The binder covers a mixed surface on its target, an MmcQ/YjbR family DNA-binding protein (the sequence may be a single domain of it). One part is greasy, with isoleucines and leucines along the target's helices. Another is aromatic, with tryptophan, tyrosine and histidine on strands and loops. Charge runs around and between them, mostly lysines, with some aspartates and glutamates. Everything said here about structure and binding was computed; none of it was measured in a laboratory.

Target sequence: MITREEIFVHVKEKYGVEPDYPWMRTPNYAILRHAGNRKWFAAIVDVSKDKLGLEGKTVVDAINLKCDPILIGILKGDAGILPAYHMNKEHWITVLLDSPIPPEKVCDLIDLSYNLTINEGKSKKPKEVKPQESKSIKPKSTESKKSEKLKLKLKE

Starting design, a 75-residue minibinder: QQQYEDDEDIFKEEQEEYEFDDSDLEQRRKAALTILMLLARLGKNNNLDPDQGKLMQQLIQRYQQRYRQAEKQLQ

The two are predicted to dock like this:
Amino acid sequence: MITREEIFVHVKEKYGVEPDYPWMRTPNYAILRHAGNRKWFAAIVDVSKDKLGLEGKTVVDAINLKCDPILIGILKGDAGILPAYHMNKEHWITVLLDSPIPPEKVCDLIDLSYNLTINEGKSKKPKEVKPQESKSIKPKSTESKKSEKLKLKLKE
Amino acid sequence: QQQYEDDEDIFKEEQEEYEFDDSDLEQRRKAALTILMLLARLGKNNNLDPDQGKLMQQLIQRYQQRYRQAEKQLQ
């Protein structure tokens, strides 16, 4: 068994990495990312067991890690190694933190994910920005500013 | 029309395929060596059966090749 706090100590001491919490609806979801290329090497989630394919609805901590597909095949029998939660199951695993897996093995899998991702660069198909992307850009934030100005006028 | 408040959207973006960045040969060499050390430790500590051992050998050979390629390019 290893805790998310112990993981945060490990990555801070070894890599100088601190967690980010980018999700408003899931405020305890944490990402660990490289300073240089900003790629994730881990995502820590708190999810109910049934969402991981386990029995029960108890909320548990788990960590998503990038992993070589060959190594995933080797790790499949291990209690606490699960198919990736929300991530590509061919290249990621989910590790249940409250499990028989020794803490040093969890840290080795974290370090492995770190080293697998440190040399990832730009997207394989760097974006040819398609013209249709203009529809998804920022019209609502512009409208918010216009609404704010109108409200100021009405107050007078 | 689009909502990005769903955690699935953020996870999908991170899963894009990325090119291998070969601009820092020393970083590539160090990463390959560290991976080899971690794989050796995982193999030692996990009681691999013979089929798993063959898979681990294949994996080790892959990162040995990456290590040798980075060393060759550093010449």

The starting design met this surface with three helices. On helix 1, binder F11 sat among target W23, Y29, W40, H86 and M87, while binder E14 formed a salt bridge with target K39. The loop after it, around binder E17 to D21, ran along target N119 to K124. On helix 2, binder I35 and L38 packed against target L112 and its neighbours, and binder R41 paired with target D108. Helix 3 laid binder L55, M56 and L59 near target I70 and I74, with binder R62 paired to target D68. Each design below carried a pair of swaps and was compared with the best design so far.

The first design carried E8→P, on helix 1, and D24→N, in the loop before helix 2. Binder E8 had only grazed target H86, and D24 had no lasting contact. The modelled consequence for binding was that it held, about level with the starting design, which stayed the best so far. P8 touched nothing steadily and N24 only brushed target N119. Both positions probably sit too far out on the rim for their chemistry to count for much.

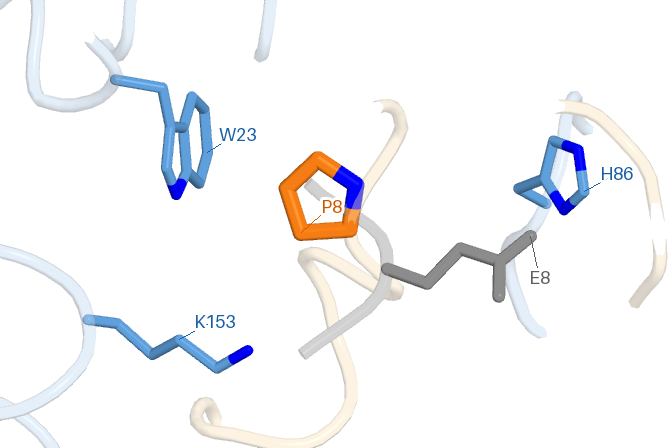
E8→P on the binder, with target W23, H86 and K153; the old side chain is gray, the new one orange and the target's residues blue. Only one of the repeated predictions is pictured each time, with dashes for its possible hydrogen bonds; the description keeps to bonds found in a majority of the models.

Next came E17→Y, in the loop after helix 1, and Q58→H, on helix 3. Binder E17 had packed on target K124 and shared a backbone-to-backbone hydrogen bond with it; Q58 had lightly touched target I70. The E17→Y and Q58→H variant was predicted to bring no gain and no loss, so it was not carried forward. Y17 moved onto target P126, a reasonable partner for an aromatic ring, which may have made up for the lost K124 contacts. H58 had no steady contact.

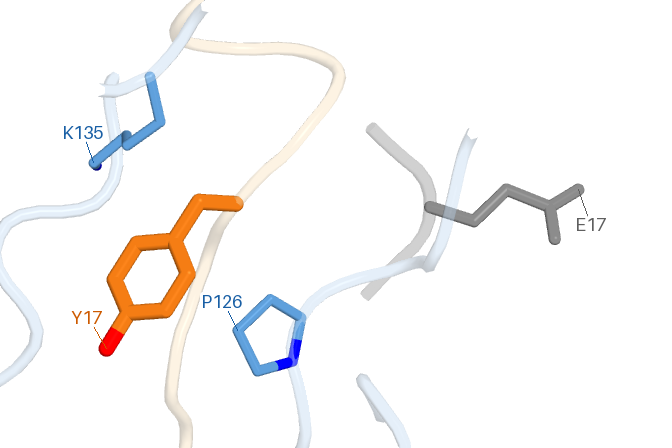
E17→Y on the binder, with target P126 and K135 and the old binder laid onto the new pose.

The next pair was Q3→D, in the leading loop, and Q15→S, on helix 1. Q3 touched nothing steadily. The side chain of Q15 had hydrogen-bonded to the backbone of target H86 and N88, and had packed on target M87. With Q3→D and Q15→S, binding was predicted to improve, and this became the best design so far. S15 packed on target M87, N88 and W92 and kept a side-chain hydrogen bond to the N88 backbone, while D3 still had no steady contact. A likely reason is that serine is small enough to sit close here yet still polar, though the two swaps were not tested apart.

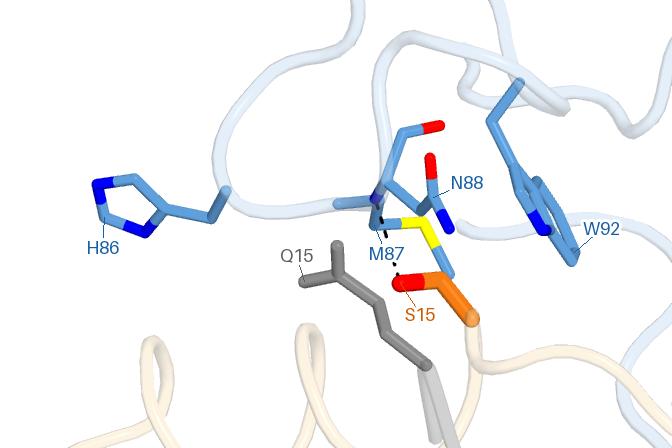
Q15→S on the binder, with target H86, M87, N88 and W92.

F11→M, on helix 1, was then paired with Y63→R, on helix 3. In the best design so far, binder F11 packed on target W23, Y29, W40, A43, V45, H86 and M87, and Y63 packed on target L116. The modelled consequence for binding was a large loss, and the pair was dropped. M11 kept most of its neighbours but lost A43 and V45, and R63 only brushed target D68. Methionine lacks the aromatic ring that suits a pocket lined with tryptophan and tyrosine, and arginine is a poor substitute for a ring against leucine. Either could have contributed.

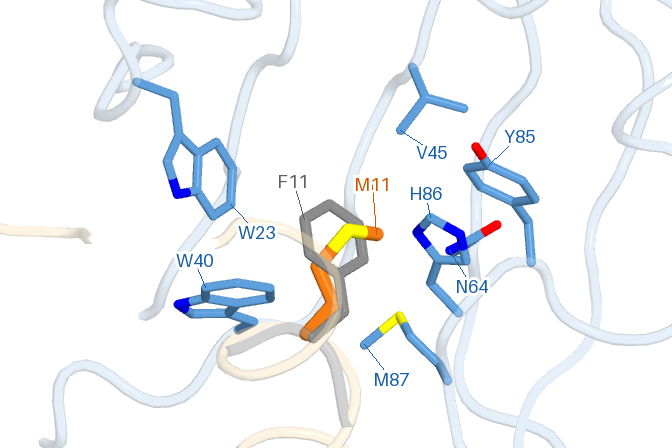
F11→M on the binder, with target W23, W40, V45, N64, Y85, H86 and M87.

Position 15 came up again as S15→L, alongside A31→S on helix 2. S15 had its packing on target M87, N88 and W92 and its hydrogen bond to N88; A31 lightly touched target N115, I118 and N119. The S15→L and A31→S variant was predicted to bind the target worse and was set aside. L15 had no steady contact at all, whereas S31 packed on N115 and hydrogen-bonded to N119. The likelier culprit is leucine, which is bulkier than serine and cannot make its hydrogen bond.

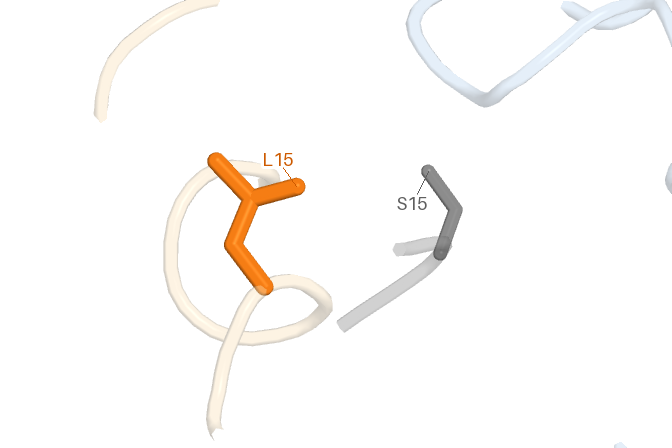
S15→L on the binder, with the old binder laid onto the new pose and no target residue close enough to be drawn.

Two swaps on helix 3 followed, L55→P and R62→Y. Binder L55 packed on target I70 and I74, and R62 held a salt bridge with target D68. With L55→P and R62→Y, binding was predicted to hold steady, and the best design so far stayed in place. P55 barely reached I70 and Y62 had no steady contact. The lost contacts would suggest a penalty, and the contacts do not explain why none appeared.

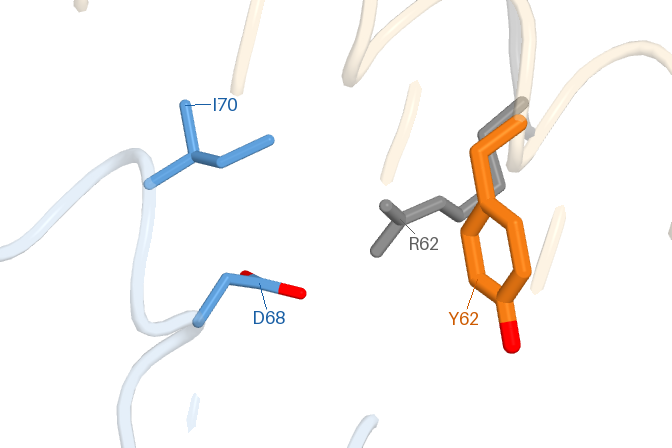
R62→Y on the binder, with target D68 and I70.

Y4→R, in the leading loop, was combined with E17→K. Y4 had brushed target R25. E17 packed on target H91 and K124, hydrogen-bonded to H91, and lay close to target E90, which carries the same charge. The modelled consequence for binding was no real change, so neither swap was kept. Both new side chains lacked steady contacts. Removing the repulsion between E17 and E90 may have offset the contacts lost.

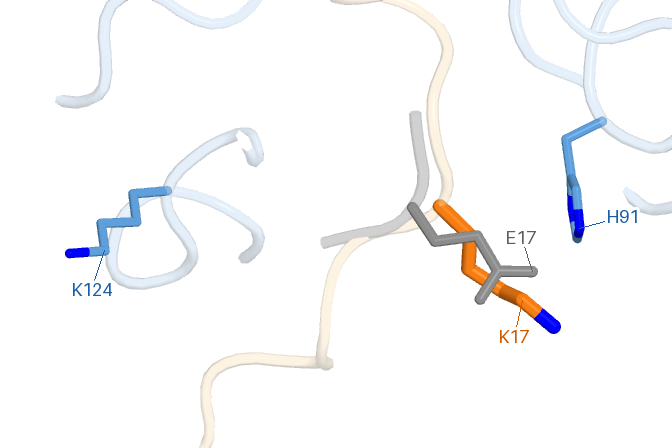
E17→K on the binder, with target H91 and K124.

E13→D, on helix 1, went in with L59→Y, on helix 3. E13 had no steady contact, while L59 packed on target D68, I70 and L71. The E13→D and L59→Y variant was predicted to bind the target worse and was not kept. Y59 still packed on D68 and I70 but exchanged L71 for P69. Tyrosine is larger and more polar than leucine, which may suit this greasy patch less well.

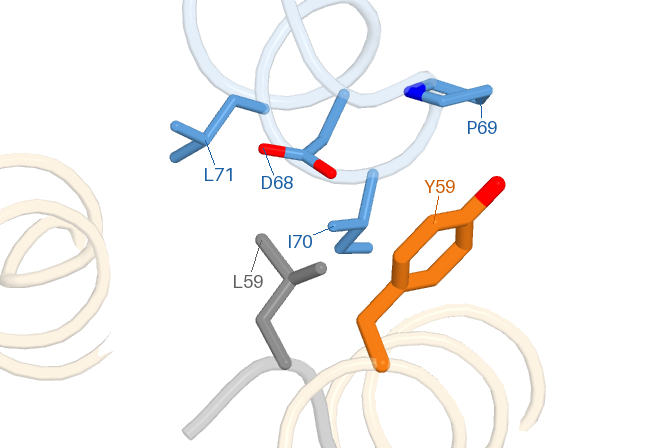
L59→Y on the binder, with target D68, P69, I70 and L71.

E14→I, on helix 1, was paired with Q27→Y, at the start of helix 2. Binder E14 formed a salt bridge with target K39, hydrogen-bonded through its side chain to the backbone of target W40, and packed on W40. Q27 packed on target I118 and hydrogen-bonded to its backbone and to N119. With E14→I and Q27→Y, binding was predicted to weaken greatly, and the design was dropped. I14 packed on W23 and W40, and Y27 kept only its packing on I118. Isoleucine has no charge to offer K39, and both positions lost side-chain hydrogen bonds, so the blame cannot be divided.

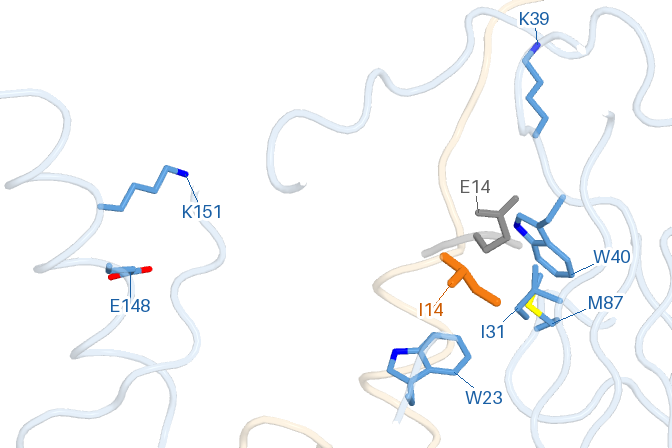
E14→I on the binder, with target W23, I31, K39, W40, M87, E148 and K151.

On helix 2, I35→V was tried with L39→K. Binder I35 packed on target L112, N115 and L116, and L39 just touched target L71. The modelled consequence for binding was a large loss, and the best design so far did not change. V35 kept only L112, and K39 on the binder still just touched L71. Valine is one carbon shorter than isoleucine and probably fills this greasy site less well, though a charged lysine near L71 may also have cost something.

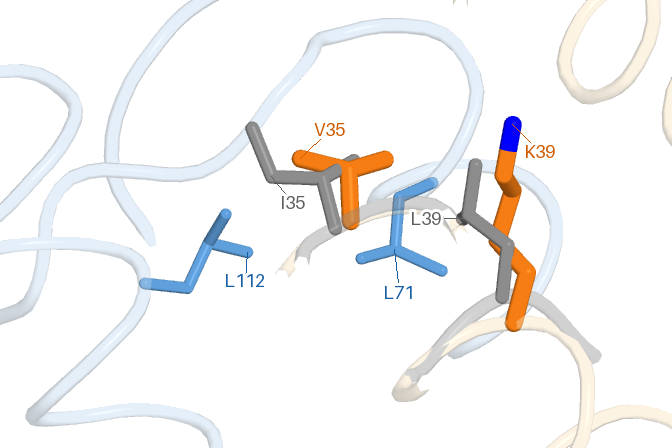
I35→V and L39→K on the binder, with target L71 and L112 and the old binder laid onto the new pose.

E14→D then appeared with Q27→N, two swaps that shorten a side chain while keeping its chemical type. The old residues had the contacts already described: E14 with target K39 and W40, Q27 with target I118 and N119. The E14→D and Q27→N variant was predicted to bind the target worse and was rejected. D14 packed on W40 but lost the salt bridge, and N27 only grazed N119. The shorter side chains probably fell short of their partners.

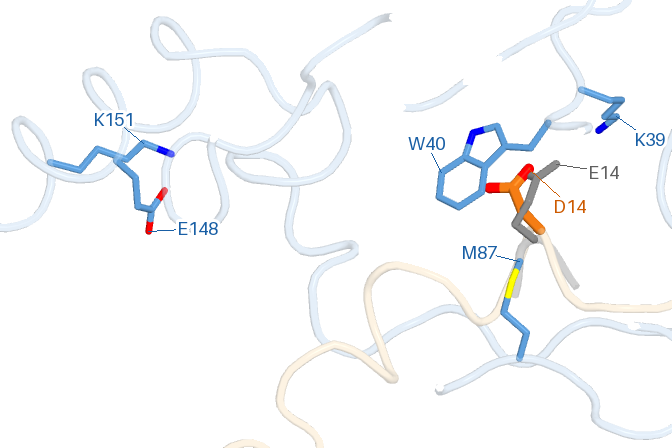
E14→D on the binder, with target K39, W40, M87, E148 and K151.

E5→Y, in the leading loop, came with Y18→R, in the loop after helix 1. E5 had no steady contact. Y18 packed on target K39, E120, K122 and S123 and hydrogen-bonded to K39. With E5→Y and Y18→R, binding was predicted to hold steady, so the swaps were not carried forward. Y5 touched nothing steadily. R18 kept all of Y18's packing and added G121, which may have balanced the cost of placing its positive charge near K39.

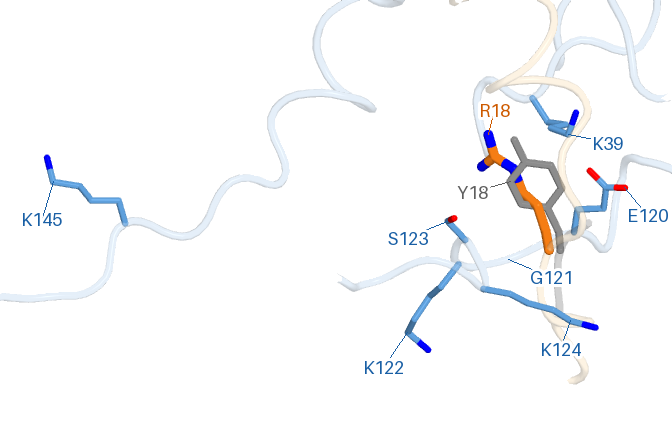
Y18→R on the binder, with target K39, E120, G121, K122, S123, K124 and K145.

E14→K was joined by Q52→N, on helix 3. E14 still had its salt bridge with target K39, and Q52 packed on target I74 and hydrogen-bonded to its backbone. The modelled consequence for binding was a loss, and the pair was dropped. K14 packed on target W40, M87 and W92, while N52 kept its packing on I74 but not the hydrogen bond. A lysine facing K39 replaces attraction with repulsion, which probably hurt, though Q52→N may have added to it.

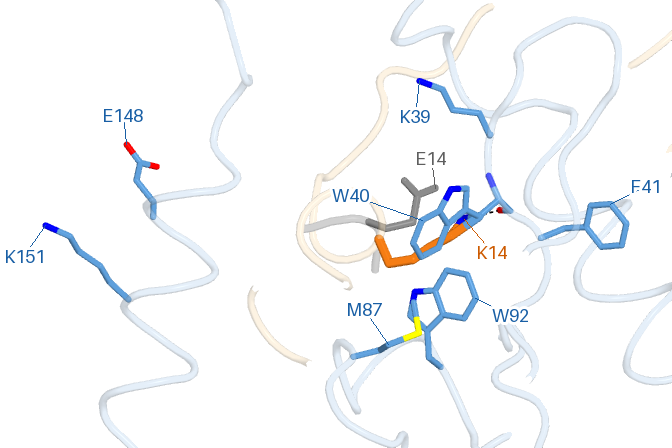
E14→K on the binder, with target K39, W40, F41, M87, W92, E148 and K151.

Q1→Y, at the very start of the chain, was paired with Q58→V on helix 3. Q1 had no steady contact and Q58 lightly touched target I70. The Q1→Y and Q58→V variant was predicted to bring no gain and no loss, leaving the best design so far as it was. Y1 remained free of the target and V58 still only touched I70. Elsewhere, binder E13 gained a salt bridge with target K124 and E17 one with K66, yet the prediction did not rise.

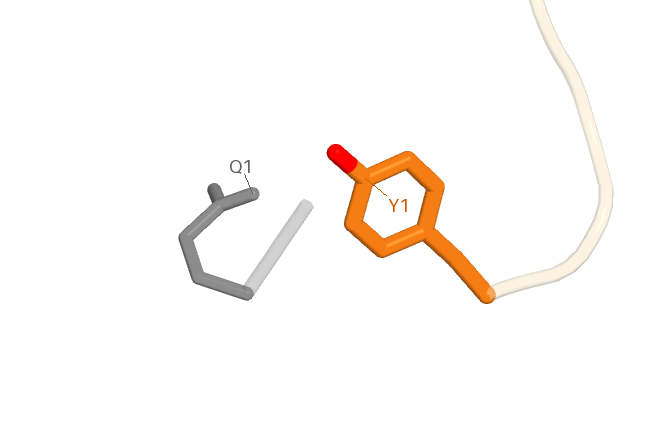
Q1→Y on the binder, with the old binder laid onto the new pose and no target residue close enough to be drawn.

Position 35 returned as I35→L, together with R28→N, also on helix 2. I35 packed on target L112, N115 and L116, and R28 brushed target N119. With R28→N and I35→L, binding was predicted to hold steady, and neither swap was kept. L35 packed on the same three residues, and N28 hydrogen-bonded to N119. Leucine is as large and greasy as isoleucine, which probably explains why it served equally well.

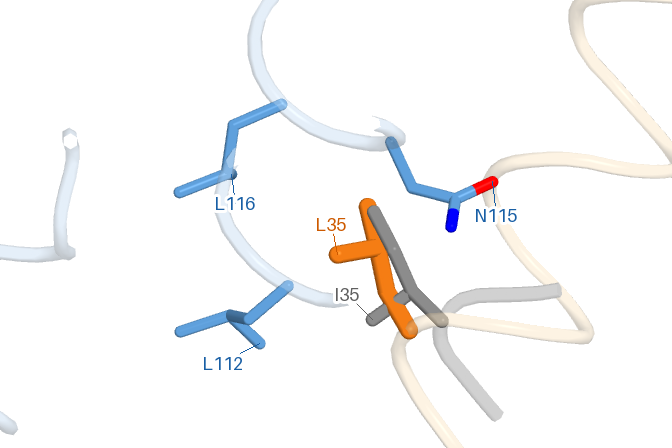
I35→L on the binder, with target L112, N115 and L116.

Near the end of helix 2, L42→I was combined with N45→R. Binder L42 packed on target K105, and N45 had no steady contact. The modelled consequence for binding was an improvement, and both swaps were carried forward. I42 packed on target L71 and D108, while R45 packed on K105 and formed a salt bridge with D108. Arginine's positive charge suits that aspartate, a plausible source of the gain, but no variant separated it from L42→I.

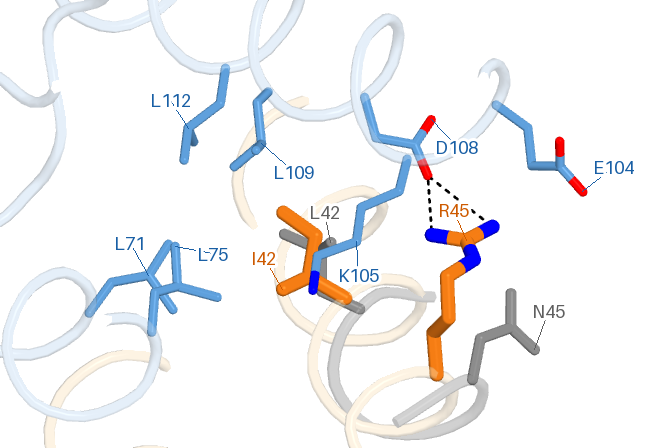
L42→I and N45→R on the binder, with target L71, L75, E104, K105, D108, L109 and L112.

That was the best design overall, predicted to bind better than the starting design. It differs by four swaps: Q3→D, Q15→S, L42→I and N45→R. In its final modelled pose, binder D3 also forms a salt bridge with target R25.

Final design: QQDYEDDEDIFKEESEEYEFDDSDLEQRRKAALTILMLLARIGKRNNLDPDQGKLMQQLIQRYQQRYRQAEKQLQ

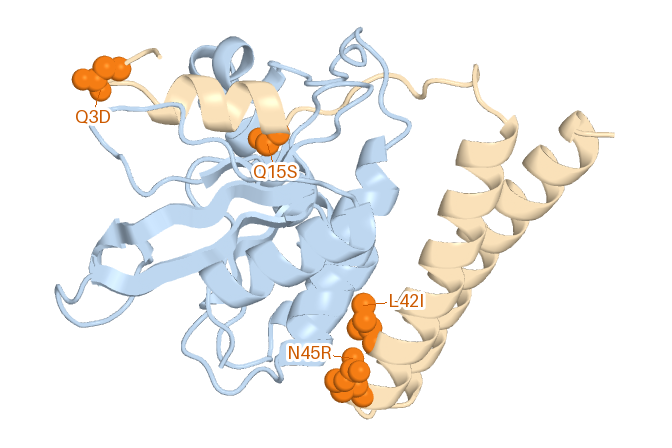
The whole final complex, with the target in pale blue, the binder in pale orange and the side chains that differ from the start as orange spheres.

Taken together, the predictions favor a binder that matches each part of this surface in kind. Against target W23, Y29 and W40, they favor a large aromatic side chain at position 11; methionine there fared much worse, though Y63→R came with it. Position 14 favors glutamate, long enough and negative enough to reach target K39. Isoleucine, aspartate and lysine all lost that salt bridge and all scored as weaker binders, each alongside a second swap. Position 15, beside target M87, N88 and W92, favors something small and polar: serine came with a gain, leucine with a loss.

Along the target's greasy helices, position 35 wants a full-sized aliphatic side chain, since leucine matched isoleucine while valine, paired with L39→K, did not. Position 59 seems to prefer leucine to tyrosine, with E13→D as a possible confounder. Near target D108, a positive charge at position 45 looks useful alongside isoleucine at 42. The things to avoid are a positive charge facing K39, bulk at position 15, and side chains too short to reach their partners.

Other places were forgiving. Position 17 took tyrosine or lysine, 18 took arginine, and 58 took histidine or valine, all without a predicted change. Even losing the salt bridge between binder R62 and target D68 showed no cost when L55→P came with it. A contact in a model is therefore a reason to test a position, not proof that it matters.